Engineer: The target is holo-[acyl-carrier-protein] synthase from Treponema, and the site lies mostly along its beta strands. The binder is a nanobody, numbered sequentially along its chain.

Target: MSSVLGIGCDIAGVERFRKWVSSPAMIARFFNSKEILYDSSASEQRLCEHYAVRFAAKEAFSKALGTGLSGFDLRDVYIVKDKNSRPFVAVQGRAREVLEKICGKNCSVHVSLSHEKEYAMAFVVIEG

Starting nanobody: QVQLVESGGALVQPGGSLRLSCAASGFTFIFLMARWYRQAPGKEREWVATIILGGNKAAYEDSVKGRFTISRDDARNTVYLQMNSLKPEDTAVYYCAKMFLDRSVFAFFNSWGQGTQVTVSS

Folding the sequences together gives this model.
């Protein structure tokens, strides 16, 4: 029977990311290539929302795991969409090692993403 | 199902204060987040404030920043909206929405209250 092993939540201001989206190096520093939005028609606001909620998800994951952000590379925890456009959390590299050490190899990570005006929100649950 | 009940709405003069409450029943689900929304007659519902599980992180619509404070009392399963320096443009029905985790199916869901009327007029 599975149980909740950890819960994390975070809010990130969308405005914070205006400087980030104008700097490809800044985006590449914190975001996995698989979550980068390459749509040349996307507005600055949409880019900021895209990265704000994904950053909040990384923070929420670190809180759910109980390690804080310093325990792994932020690019190792990222949001991708499944075939039904549902978001899920991909975990790789050092972040995967830490997750498995704390929660076991068979744990599942669930995520919910939302926005309100200029705020992005993320919620992560680790099930084991 | 979770039932949410808002209370505390009243008629007040401009510059006055009110505290709205949003109480929840149901202990099967994990509380994650609460939001306040408001809807003035003839207008669309607008977001007012949010508070999340895990500390003092809260966010506010610009027009209420510094005047409104969202808070929670986990022992009473209640979320509050303290509204100070009220203005006629704050007149609206105020709605509470809460997001929960249903741990039996590991699903997030939201529940809404029925609203409480706030009227600011002389």

Analyst: Every structure and outcome here comes from computational assessment of the interface, with nothing measured experimentally.

Engineer: The first design combines M33F, F106L and F108W. The binder's Met33 touches target Phe123, while its Phe106 and Phe108 cover a patch including target Val4, His110 and Val125. How does it fare?

Analyst: It ranks far worse than the start, with no reliable binding pose. The original shapes may matter, but the swaps can't be judged separately.

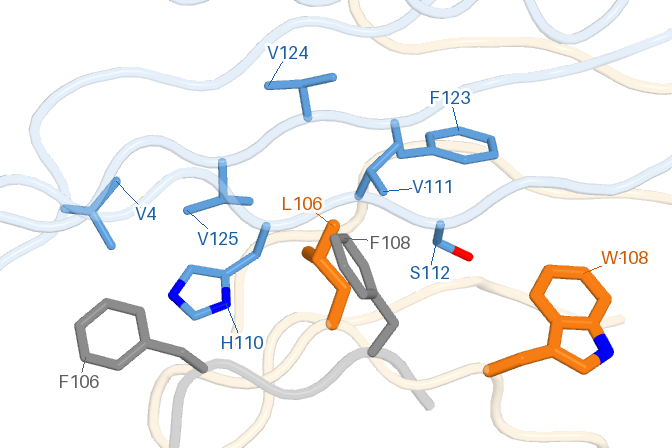
F106L and F108W are overlaid on the earlier pose near target Val4, His110 and Phe123, with old side chains gray, new ones orange and target residues blue. Here and below, any dashes link polar atoms that lie close in one sampled model; only those that persist from model to model count as bonds in the text.

Engineer: What about A34S in CDR1, where alanine makes no consistent target contact?

Analyst: That ranks better and becomes the current lead. Serine makes no steady contact either, and binder Lys57 loses its hydrogen bond to the target's Ile11 backbone, so the contacts don't explain the gain.

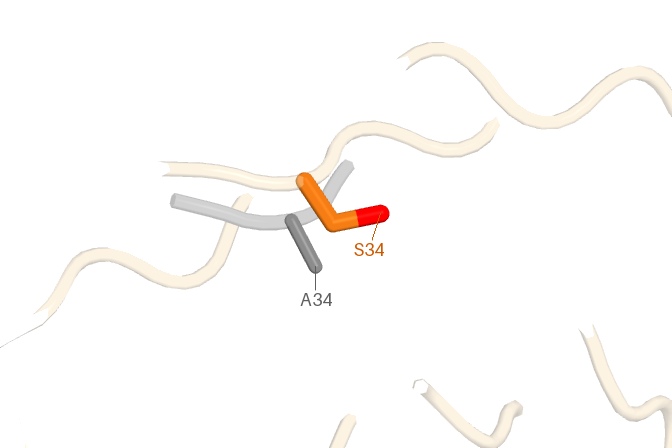
A34S is shown with no target residue close enough to draw.

Engineer: Keeping A34S, what does R103Y do? This CDR3 arginine rests against target Val4.

Analyst: It is expected to reduce affinity sharply. Tyrosine still meets Val4, but binder Tyr37 stops packing against target Glu116, and binder Lys65 loses its hydrogen bond to target Tyr119. The ring may shift how the nanobody sits.

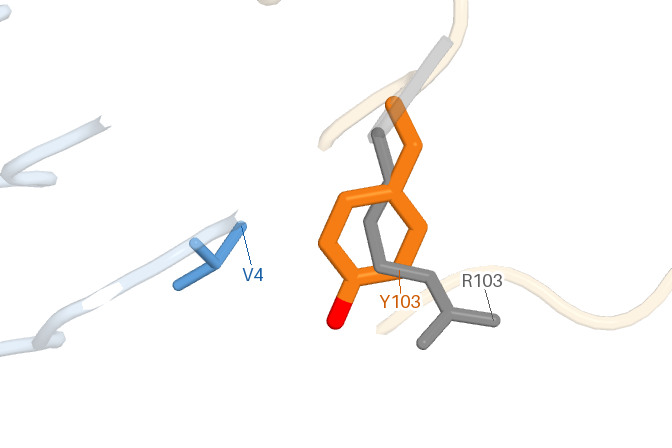
R103Y is shown beside target Val4.

Engineer: And G55S, M99L and S104V? Of the original residues, only Met99 steadily touches the target, at Phe123.

Analyst: The set is predicted to be strongly deleterious, and no dependable pose emerges. Flexible methionine may suit that aromatic ring better than branched leucine, though either other swap could be responsible.

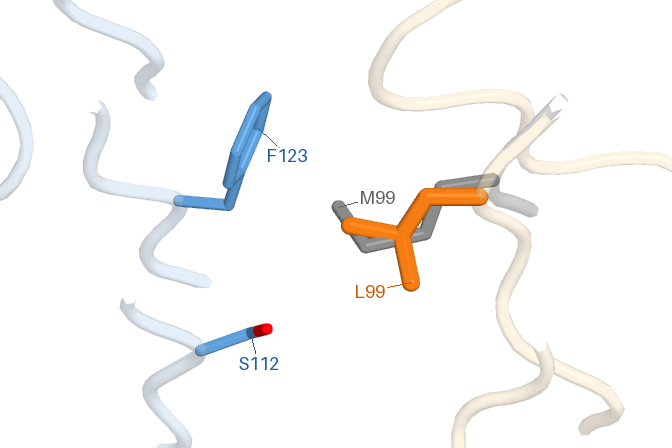
M99L is overlaid on the earlier pose near target Ser112 and Phe123.

Engineer: A59W replaces a CDR2 alanine lying against target Tyr119. What happens?

Analyst: This is expected to be a much weaker binder than the current lead. Its placement is uncertain; tryptophan probably needs more room than this spot offers.

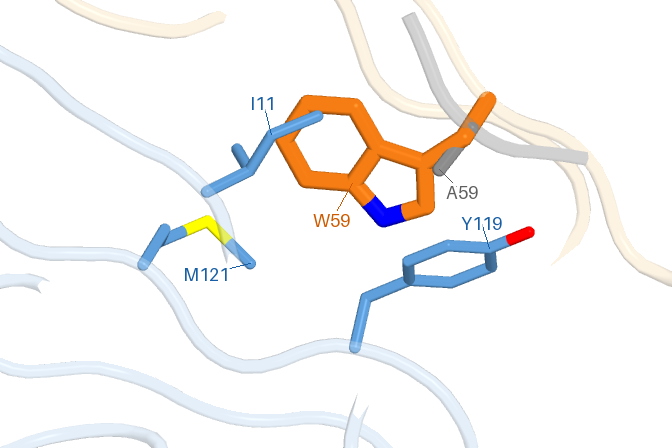
A59W is shown with target Ile11, Tyr119 and Met121.

Engineer: Take L32R, R35S and A59R. Binder Leu32 touches target Phe123, binder Arg35 forms a salt bridge with target Glu116, and the alanine meets target Tyr119.

Analyst: That design ranks far worse and has no convincing pose. Long, charged arginines may fit poorly where nonpolar side chains meet aromatic rings, although no swap is isolated.

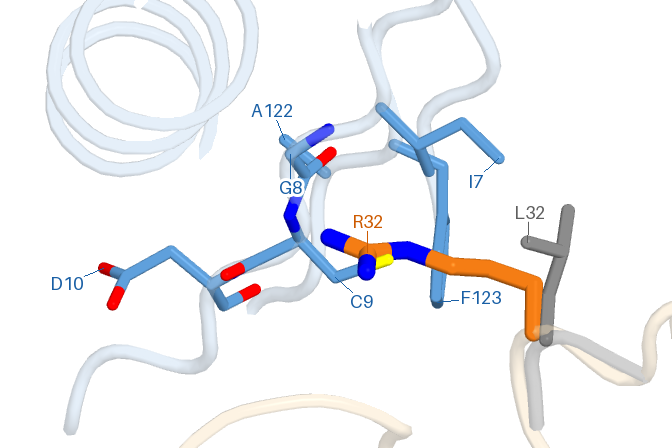
L32R is overlaid on the earlier pose near target Ile7, Cys9 and Phe123.

Engineer: How about M33R, R35K and K57R? The first two positions contact target Phe123 and Glu116, respectively. Binder Lys57 pairs with target Asp10, close to the target's positive Lys63.

Analyst: Together they are predicted to be very harmful, leaving the pose unresolved. Two swaps preserve charge, so the new charge beside Phe123 is a plausible culprit, but altered salt-bridge geometry could also contribute.

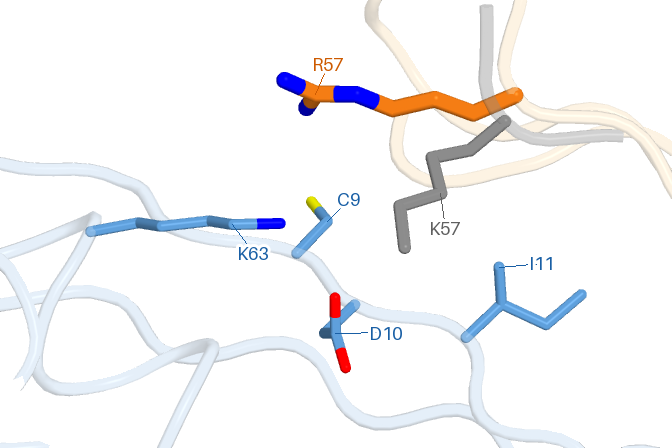
K57R is overlaid on the earlier pose near target Asp10, Ile11 and Lys63.

Engineer: What of L32N with F106D? The leucine meets target Phe123, and the phenylalanine lies across target Ser2, Ser3, Val4, His110 and Glu127.

Analyst: The pair is expected to reduce affinity greatly, with no trustworthy pose. Both remove hydrophobic surface, and aspartate may also be repelled by Glu127.

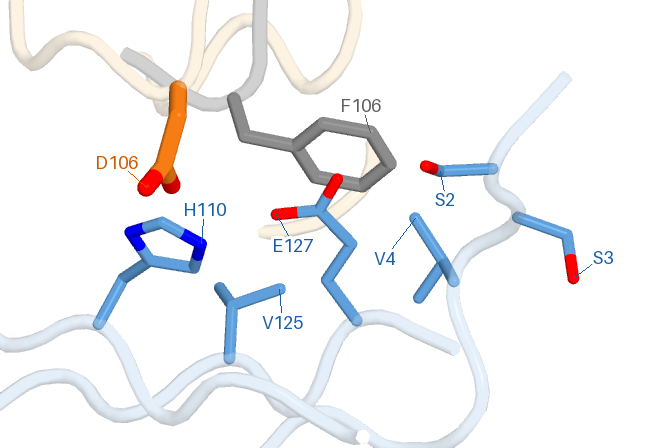
F106D is overlaid on the earlier pose near target Val4, His110 and Glu127.

Engineer: I30L and L53I change residues touching target Ile7 and Cys9, respectively. Where does that design rank?

Analyst: Far worse than the current lead, and it can't be placed reliably. Size and hydrophobicity are preserved, which suggests that branching matters at one or both positions.

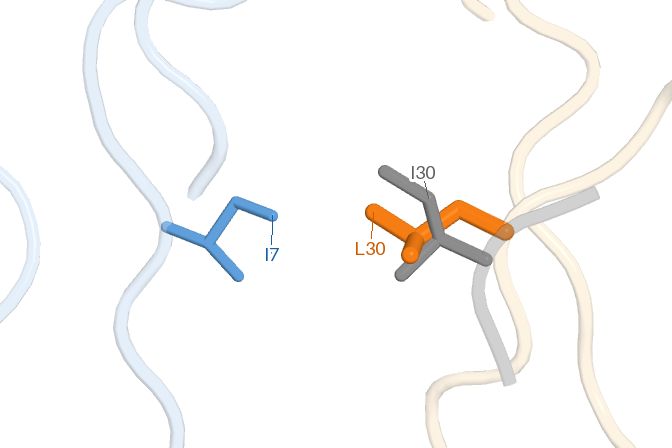
I30L is shown beside target Ile7.

Engineer: And L53N alone, at that CDR2 contact with target Cys9?

Analyst: It ranks worse. Asparagine only grazes Cys9, although binder Thr50 now meets target Met121 and binder Lys57 regains its backbone hydrogen bond. Leucine's nonpolar surface and shape probably suit the cysteine better.

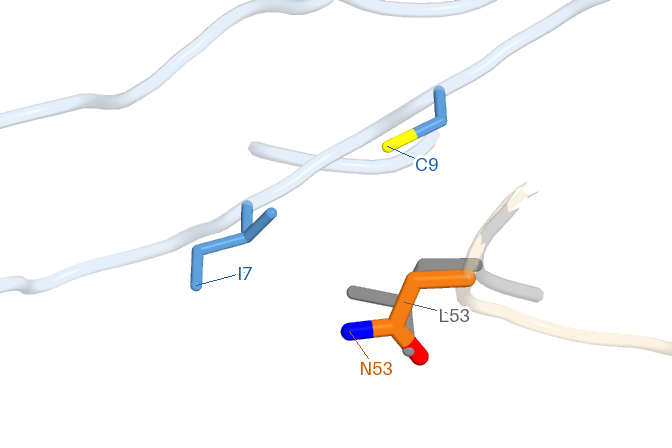
L53N is shown with target Ile7 and Cys9.

Engineer: R35P replaces the CDR1 arginine paired with target Glu116. What is the prediction?

Analyst: It is predicted to be highly deleterious, with no settled pose. Proline can't form the salt bridge and, lacking a backbone amide hydrogen, may disturb the nanobody's own strand.

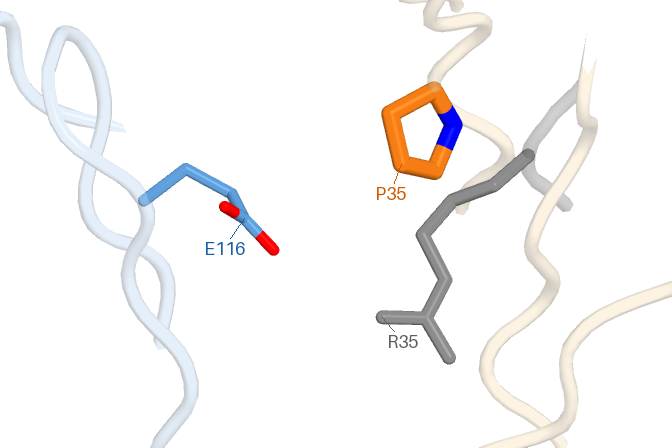
R35P is shown with target Glu116.

Engineer: What if that same partner of Glu116 becomes tyrosine, R35Y?

Analyst: That also ranks far worse, and its contacts can't be read with confidence. A rigid, bulky ring may crowd this position.

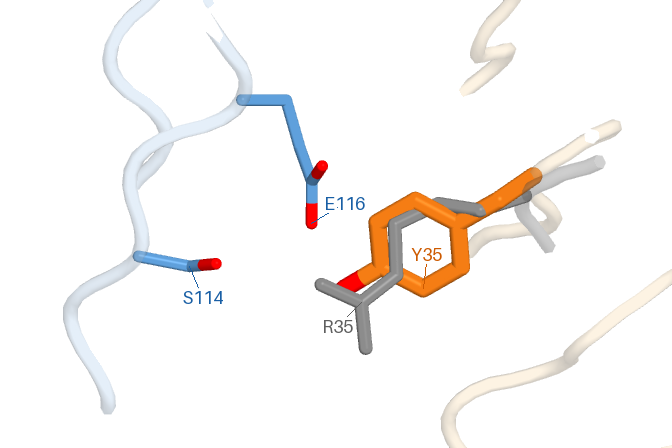
R35Y is shown with target Ser114 and Glu116.

Engineer: Consider T28G, R35L and R103L. The threonine has no consistent target contact, while the arginines meet target Glu116 and Val4, respectively.

Analyst: This is expected to be a much stronger binder, and it becomes the current lead. The leucines only brush Glu116 and Val4, and binder Phe106 trades target His110 for Val125. The salt bridge therefore appears dispensable in this combination. Compact, uncharged side chains may be easier to accommodate than arginines, but no single swap can take the credit.

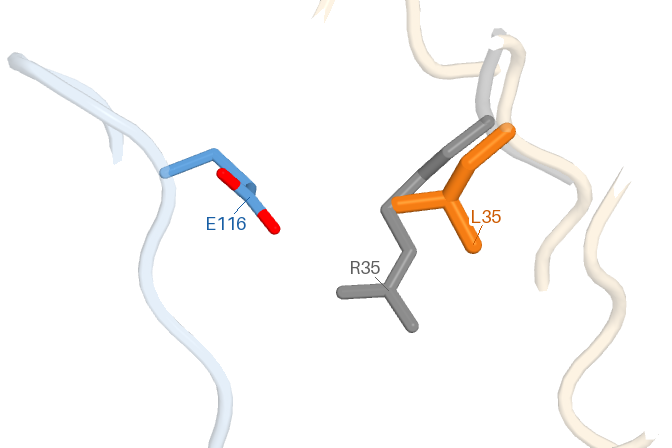
R35L is shown with target Glu116.

Engineer: With those carried forward, what about L32Y, L101Q and F108N? Binder Leu32 touches target Cys9 and Phe123, and binder Leu101 touches target Val125. The phenylalanine spans target His110, Val111, Ser112 and Val125.

Analyst: The design ranks far worse. The nanobody adopts a different pose, in which none of the new residues holds a steady contact. Polar amides in CDR3 probably can't replace the hydrophobic packing around Val125, though the tyrosine may contribute too.

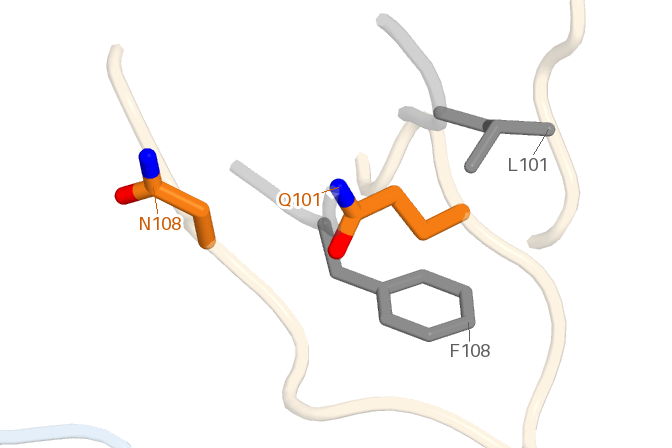
F108N and L101Q are shown with the old binder overlaid on the new pose and no target residue close enough to draw.

Engineer: How do L35V and A59L fare? The leucine grazes target Glu116, and the alanine sits against target Tyr119.

Analyst: They are predicted to be harmful. Valine makes no lasting contact, while the new leucine reaches target Ile11 as well as Tyr119. Binder Lys65 loses its hydrogen bond to Tyr119, and binder Phe106 trades target Val125 for His110. Either crowding near Tyr119 or valine's shorter reach could explain it.

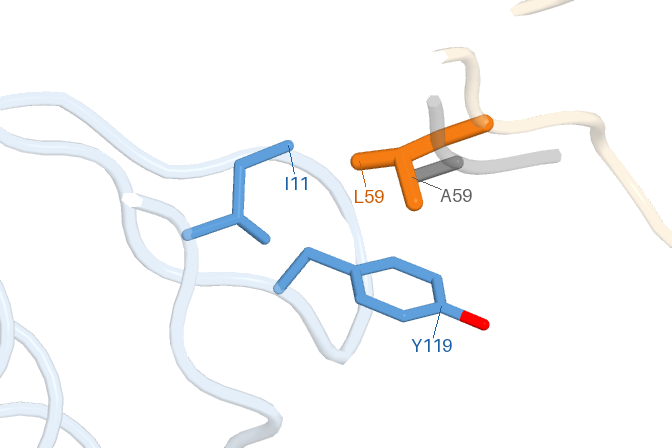
A59L is shown with target Ile11 and Tyr119.

Engineer: And L103G, F106I and F108Y? The leucine skims target Val4, and the phenylalanines cover the patch around target Val4, His110 and Val125.

Analyst: That is expected to be a far weaker binder, with no credible pose. Losing one ring, adding a hydroxyl to the other or loosening CDR3 with glycine might each disrupt the fit.

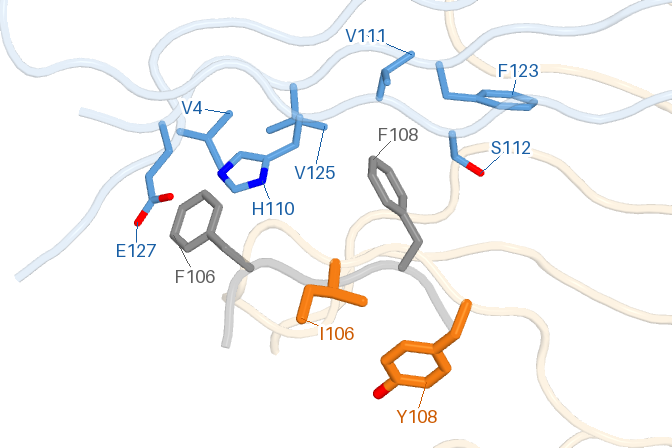
F106I and F108Y are overlaid on the earlier pose near target Val4, His110 and Val125.

Engineer: What about F31S with L103I? The CDR1 phenylalanine has no stable target contact, and the leucine just reaches target Val4.

Analyst: The pair is predicted to be beneficial, making this the current lead. Serine has no steady contact, isoleucine still only brushes Val4, and binder Phe106 exchanges target Val125 for His110. These contacts don't clearly explain the gain.

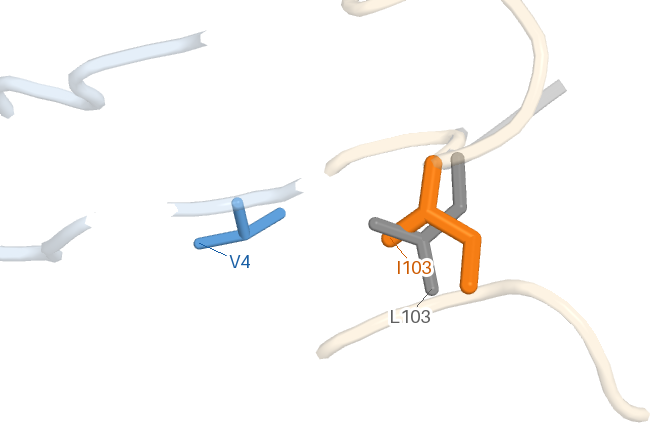
L103I is shown beside target Val4.

Engineer: Which design ranks best overall?

Analyst: That one, carrying T28G, F31S, A34S, R35L and R103I relative to the start. It ranks far better than the start, and its interface is predicted with confidence.

Its sequence: QVQLVESGGALVQPGGSLRLSCAASGFGFISLMSLWYRQAPGKEREWVATIILGGNKAAYEDSVKGRFTISRDDARNTVYLQMNSLKPEDTAVYYCAKMFLDISVFAFFNSWGQGTQVTVSS

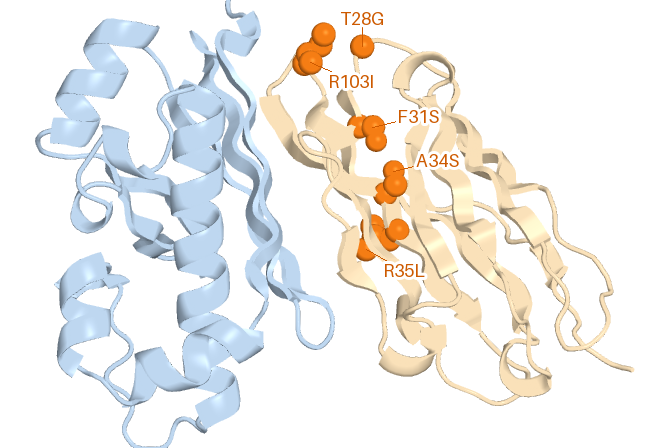
The whole final complex is shown with the target pale blue, the binder pale orange and side chains that differ from the start as orange spheres.

Engineer: So what does this target want from a binder?

Analyst: The predictions favor closely fitted hydrophobic side chains across its strands. The binder's Leu32, Met33, Ile52 and Met99 gather around target Phe123, and its Ile30 meets target Ile7. In CDR3, Leu101, Phe106 and Phe108 cover the target's Val4, His110 and Val125 patch. Support for these comes from modelled contacts and combined swaps, so their individual importance is uncertain.

Polar contacts complete the interface: binder Lys57 with target Asp10, binder Glu61 with target Lys117, binder Tyr37 with target Glu116, and binder Lys65 with target Tyr119. The nanobody's framework Trp47 also lies against those last three target residues.

Elsewhere on the binder, the predictions favor serine at 34, small alanine at 59 and leucine at 53, and the better combinations carry leucine at 35 and leucine or isoleucine at 103. They disfavor proline or tyrosine at 35, tyrosine at 103, bulk at 59, and charged or polar replacements in the hydrophobic patches, where even conservative swaps appear in designs that rank far worse.